Biochemist: The target is a response regulator transcription factor from the Terrabacteria group, possibly just one domain of it. We start from a 92-residue minibinder.

Target: MGVGSDLRWASEALVPSQVLTPRQREVAALIALGLTNREIASRLVVAERTAEGHVQSILNKLGFYSRSRIAAWAVGCRLVGGGRDR

Starting binder: SRATRELLRALRGVRRLADRLGMDELYEDIRTVVSYMIESGKPASRLRAARSTLRETLRVLERKVERGEPNPEEAQARLERLVIRLAAIAVQ

This is the structural model for those sequences.
Amino acid sequence: MGVGSDLRWASEALVPSQVLTPRQREVAALIALGLTNREIASRLVVAERTAEGHVQSILNKLGFYSRSRIAAWAVGCRLVGGGRDR
Amino acid sequence: SRATRELLRALRGVRRLADRLGMDELYEDIRTVVSYMIESGKPASRLRAARSTLRETLRVLERKVERGEPNPEEAQARLERLVIRLAAIAVQ
Repeated sequence: MGVGSDLRWASEALVPSQVLTPRQREVAALIALGLTNREIASRLVVAERTAEGHVQSILNKLGFYSRSRIAAWAVGCRLVGGGRDR
Repeated sequence: SRATRELLRALRGVRRLADRLGMDELYEDIRTVVSYMIESGKPASRLRAARSTLRETLRVLERKVERGEPNPEEAQARLERLVIRLAAIAVQ
């Protein structure tokens, strides 16, 4: 029996979003929106290699090993999707 | 609500699959996004979209497990893609 009826990720430490620079938070939010590195680079008007570097820096700062973990984290920290209602 | 209960049922299926495949961290990522949607009160249509996405992935991977263990790299990639797709659903 795993976490069954528990709807929160309460027992894992949540890395505060403030450890990322504003640019890095922007990149993490775009990852959560499903953008590829090429799409991120296009959106931020940077080279694709620069976007890759941002992703790697984010992984290093958060102690994560996968892009998908960044996406889940960004959602959990409300970097996207929580603050804008139209 | 029914949408919430059905989504949680699909999530339990993902938990069992991830546990069998040794991919508990990916399950936790999926659970984080699902929990966000439920706790944030996302509309039923979004919860249904999330459920459909979970079930699509479950259907493919459960079939592969039924035939013998799926390729671990393929299974990991599918669960990683699932996390990203769920995140996009959660925040649109």

Where is the site?

Structural biologist: Mainly on the target's helical residues Ala32, Leu33 and Arg67 to Val75, and the loop from Arg78 to Gly82. Binder helices 2 and 4 lie against it. Every structure and outcome here is a model's prediction, plausible but untested by experiment.

Biochemist: Is the E39V, A87L mutant expected to bind worse?

Structural biologist: Yes, far worse, with no reliable placement on the target. Binder Glu39 had no stable contact, while Ala87 sat against target Ala32. Leucine may crowd that spot, though either substitution could be responsible.

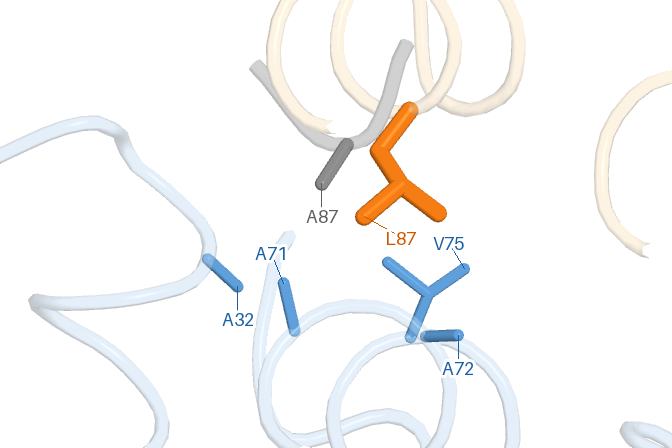
A87L near target Ala32, Ala71, Ala72 and Val75, with the old side chain gray, the new one orange and target residues blue. Each close-up shows one of several predicted models, with close polar atoms joined by dashes; some don't hold up in repeat predictions, and the text doesn't count them.

Biochemist: Do E28P and E80I compromise predicted recognition?

Structural biologist: Yes, severely; the model cannot settle on a pose. Binder Glu28 made no lasting contact, but proline could disrupt helix 2. In helix 4, isoleucine replaces the polar Glu80 that rested on target Ser68.

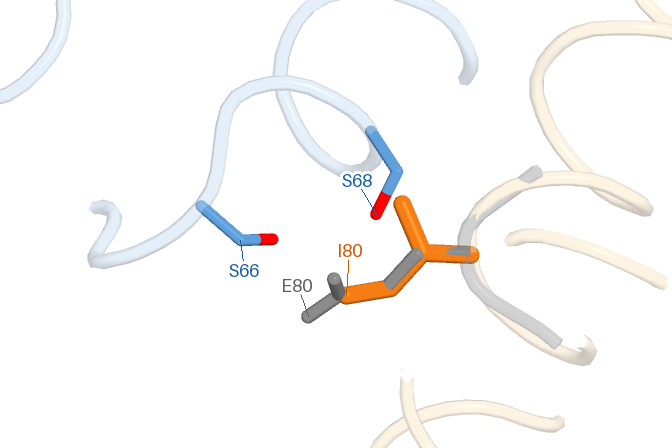
E80I overlaid on the earlier pose, near target Ser66 and Ser68.

Biochemist: Choose a label for S35T with V65H: beneficial, detrimental or neutral.

Structural biologist: Neutral, by prediction. Neither binder position, in helices 2 and 3, engages the target consistently before or after. The starting design remains the incumbent.

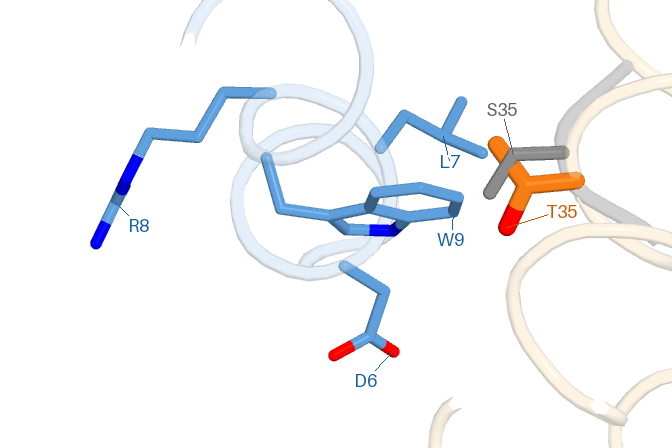
S35T near target Asp6, Leu7, Arg8 and Trp9.

Biochemist: Should the E25Y, L26S mutant bind worse?

Structural biologist: No, about equally in the model. In binder helix 2, Tyr25 leans on target Arg69, which the glutamate only grazed, while Ser26 gives up leucine's faint touch on target Ser68. These contacts may be marginal or may cancel, and neither substitution is kept.

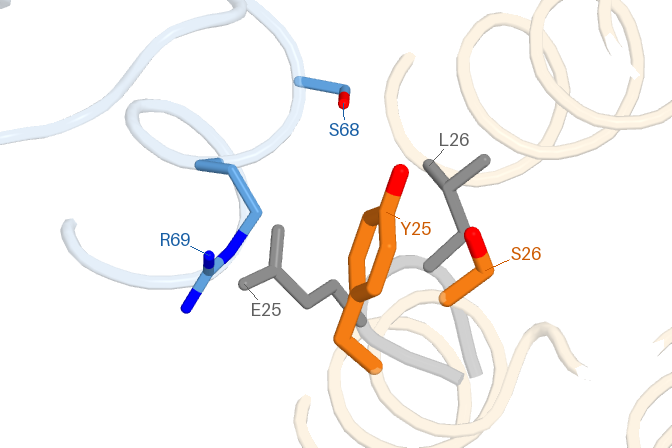
E25Y and L26S beside target Ser68 and Arg69.

Biochemist: Does Y27G with Q76R compromise recognition?

Structural biologist: No, predicted recognition improves, and this mutant becomes the incumbent. Neither binder position, in helices 2 and 4, has a persistent target contact before or after, so their contacts don't explain the gain.

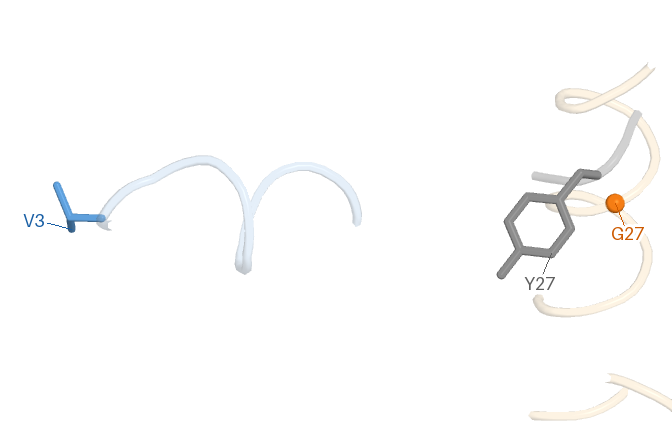
Y27G shown with target Val3.

Biochemist: How would you label D29L with V91M?

Structural biologist: Strongly detrimental, as computed. Binder Leu29 still touches target Arg69 but loses aspartate's salt bridge to it, along with the contact with Ala72. Met91 trades target Leu33 and Gly81 for Ala32, Val75 and Arg78, keeping Val80. Binder Glu39 also loses a salt bridge that the incumbent makes to target Arg78, and approaches the like-charged Asp6. Poorer charge pairing may be the cost.

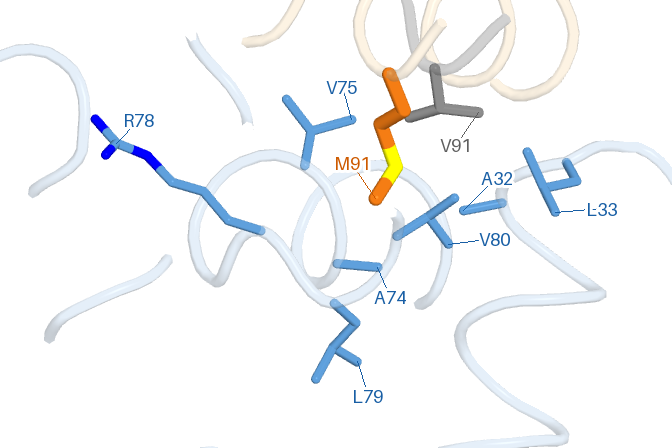
V91M among target Ala32, Leu33, Val75, Arg78 and Val80.

Biochemist: Is the D29E, I84Q mutant predicted to bind worse?

Structural biologist: Yes, much worse. Binder Glu29 keeps the charge but not the salt bridge, hydrogen bonding instead to target Ser68 and the Arg69 backbone, so side-chain length may matter. Gln84 touches target Ser68 as isoleucine did, but is polar. Binder Glu39 again loses its pairing with target Arg78.

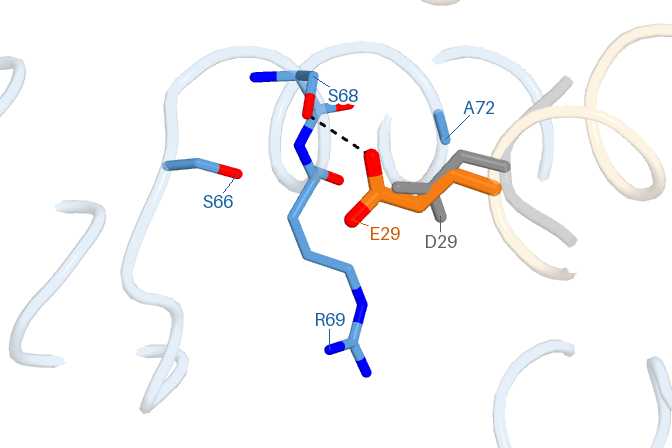
D29E beside target Ser66, Ser68, Arg69 and Ala72.

Biochemist: Do E28W and E80L compromise recognition?

Structural biologist: Yes, predicted recognition collapses, leaving no dependable pose. A hydrophobic residue again replaces binder Glu80, which lay against target Ser68 and may need to be polar. But binder Glu28, though outside the interface, changes both times too.

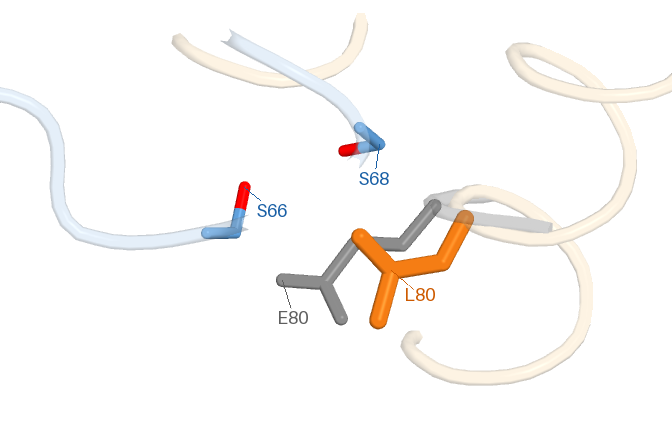
E80L near target Ser66 and Ser68.

Biochemist: Which label fits Y36L with V83F?

Structural biologist: Detrimental, by a large predicted margin, and the placement is uncertain. Binder Tyr36 lay against target Val75 and Arg78, and Val83 against Ser68. Leucine may cover too little of the first patch, or phenylalanine may overfill the second.

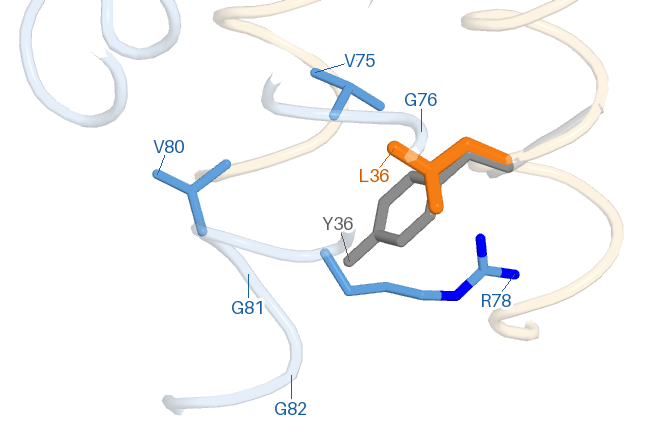
Y36L overlaid on the earlier pose, near target Val75, Arg78 and Val80.

Biochemist: Will the I30V, Y36H mutant bind worse?

Structural biologist: Yes, the prediction is worse. Binder position 30 stays out of steady contact. His36 still meets target Val75 and Arg78, but its smaller, more polar ring may cover them less well. The salt bridge from binder Glu39 to target Arg78 also goes.

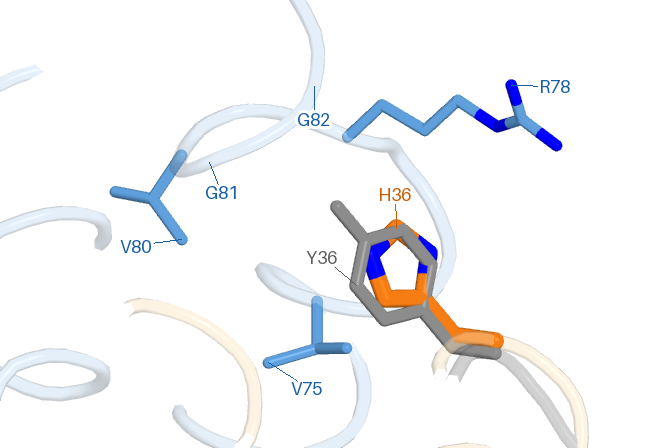
Y36H beside target Val75, Arg78 and Val80.

Biochemist: Does D29V with A87I compromise recognition?

Structural biologist: Yes, heavily in the model, which finds no convincing arrangement. Valine cannot replace binder Asp29's salt bridge to target Arg69, and isoleucine adds branched bulk where Ala87 met target Ala32. Either might suffice.

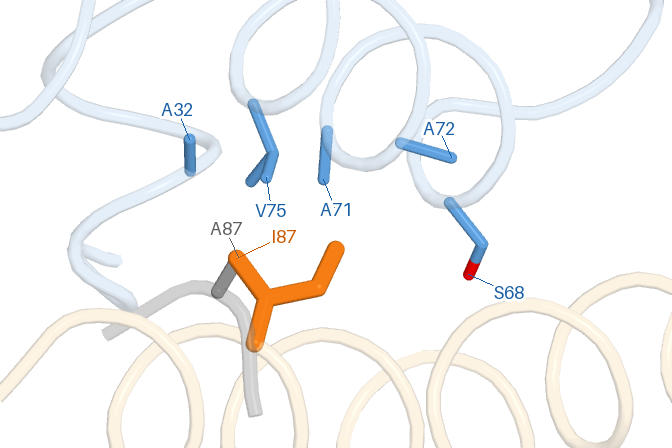
A87I near target Ala32, Ala71, Ala72 and Val75.

Biochemist: Beneficial, detrimental or neutral for Y36W with A88R?

Structural biologist: Predicted to be very detrimental, again without a trustworthy pose. Tryptophan may not fit where binder Tyr36 met target Val75 and Arg78. Binder Ala88 hydrogen bonded to target Ala32 backbone to backbone, which arginine could in principle also do.

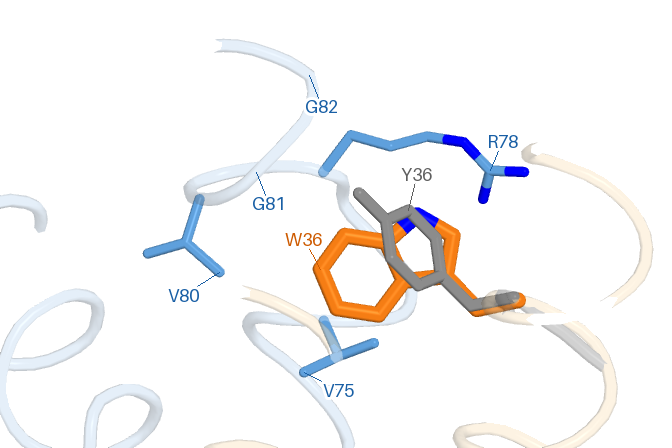
Y36W overlaid on the earlier pose, near target Val75, Arg78 and Val80.

Biochemist: Is the E80D, A88P mutant likely to bind worse?

Structural biologist: No, it is modelled as about equal, so the incumbent stays. Binder Asp80 remains against target Ser68 and adds a hydrogen bond to it. Pro88, lacking an amide hydrogen, gives up the backbone bond to target Ala32 and rests on Leu33 and Gly34. Gains and losses may balance.

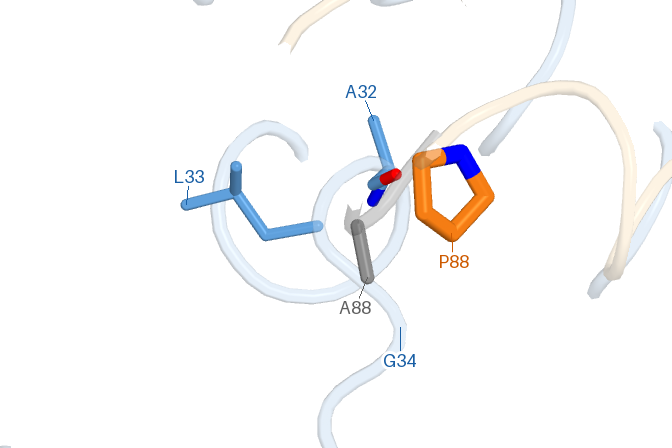
A88P beside target Ala32, Leu33 and Gly34.

Biochemist: Do I84L and V91A compromise recognition?

Structural biologist: No, computed recognition improves, and both join the incumbent. Binder Leu84 reaches target Arg67 as well as Ser68. Ala91 keeps target Leu33 and Val80 but lets go of Gly81. Binder Tyr36 now meets target Val80, and Ala87 meets target Ala71. Perhaps helix 4 seats more snugly, though neither substitution can be credited alone.

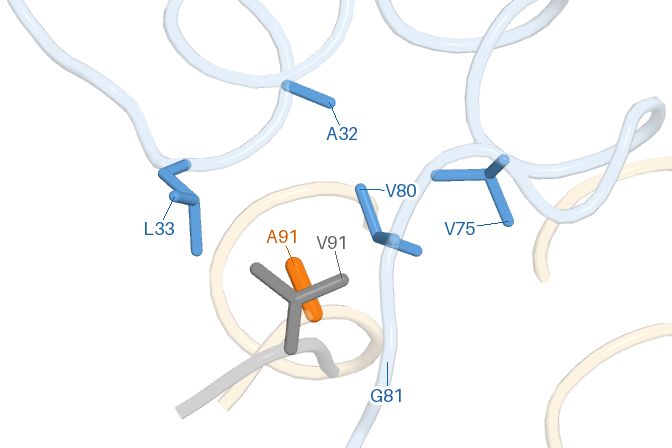
V91A near target Ala32, Leu33, Val75, Val80 and Gly81.

Biochemist: Your label for D29Q with K42T?

Structural biologist: Detrimental, with a large predicted drop. Binder Gln29 hydrogen bonds to target Ser68 and the Arg69 backbone, but has no charge for a salt bridge, and Tyr36 loses target Val80. Binder position 42, in a loop, has no regular contact either way, which points suspicion at position 29.

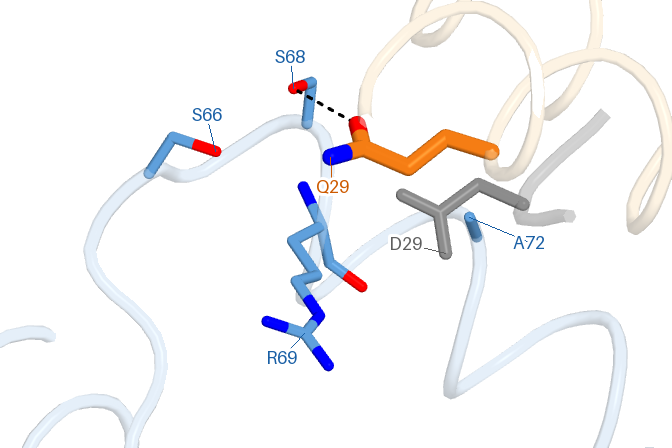
D29Q beside target Ser66, Ser68, Arg69 and Ala72.

Biochemist: Is the S40V, A88R mutant going to bind worse?

Structural biologist: No, about equally by prediction, and it is not kept. Binder Val40 only brushes target Arg78, as serine did, and also Arg86. Arg88 preserves the backbone bond to target Ala32 and adds contact with Leu33. That suggests tryptophan was the problem in the Y36W, A88R pair, although the incumbent has since changed.

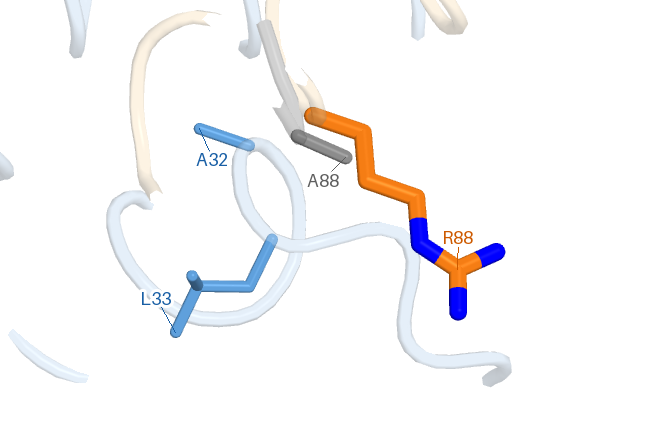
A88R beside target Ala32 and Leu33.

Biochemist: Does S35K with E80D compromise recognition?

Structural biologist: No, predicted recognition is essentially unaffected, though the pose moves. Binder position 35 still has no stable partner, and Asp80 again hydrogen bonds to target Ser68. Either acid seems acceptable there, and the incumbent stands.

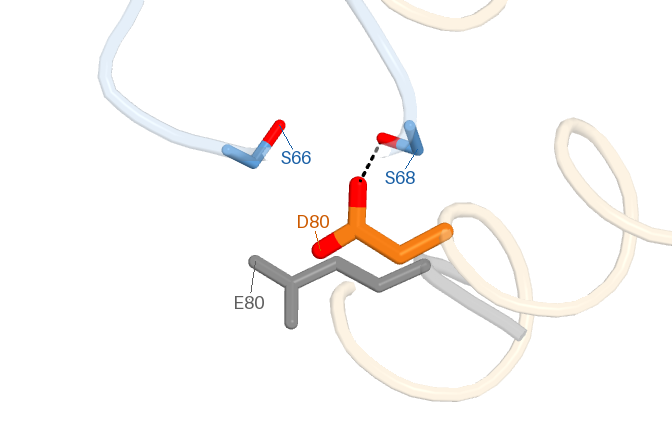
E80D beside target Ser66 and Ser68.

Biochemist: And the label for L11K with A87L?

Structural biologist: Detrimental, in the model. Binder position 11, in helix 1, makes no steady contact before or after. Leu87 adds target Val75 to alanine's partners, Ala32 and Ala71, but the binder shifts. Its Glu80 gains a hydrogen bond to target Ser66, while its Val33, Tyr36 and Ala88 lose their links to target Val75, Arg78 and Ala32 respectively. Leucine may act as a wedge.

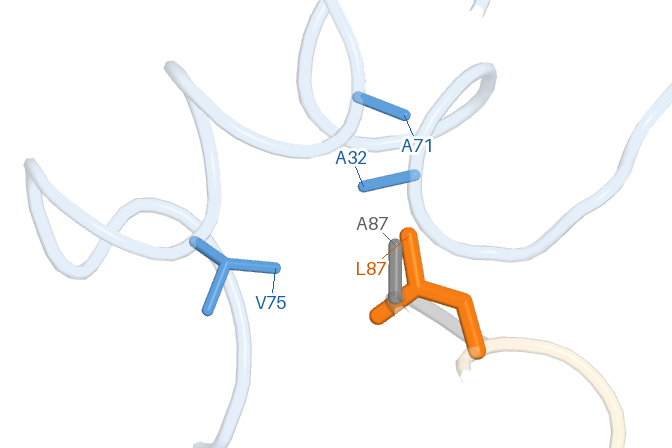
A87L beside target Ala32, Ala71 and Val75.

Biochemist: Which design comes out best overall?

Structural biologist: The one carrying Y27G, Q76R, I84L and V91A. It is predicted to be far better than the start, with a confidently modelled interface.

Final binder: SRATRELLRALRGVRRLADRLGMDELGEDIRTVVSYMIESGKPASRLRAARSTLRETLRVLERKVERGEPNPEEARARLERLVLRLAAIAAQ

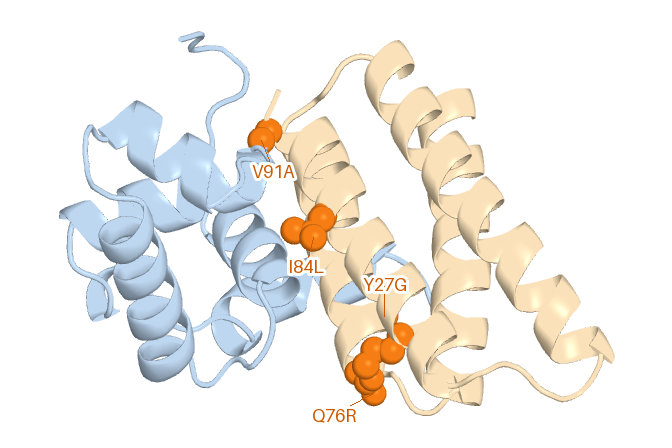
The final complex, with the target pale blue, the binder pale orange and side chains that differ from the start as orange spheres.

Biochemist: So what does this target want from a binder?

Structural biologist: On binder helix 2, the predictions favor Asp29 paired with target Arg69, Val33 against target Ala72 and Val75, and Tyr36 lying across target Val75, Arg78 and Val80, with a hydrogen bond to the Val80 backbone.

On helix 4, they favor an acid at 80 and valine at 83 beside target Ser68, and leucine at 84 against target Arg67 and Ser68. Alanine suits 87, facing target Ala32 and Ala71, and 91, facing target Leu33 and Val80. Position 88, whose backbone bonds to target Ala32, is more tolerant.

The substitutions come in pairs, so individual blame is inferred. Still, the predictions argue against replacing Asp29, even with glutamate, swapping out Tyr36, putting a hydrophobic residue at 80, or enlarging Ala87.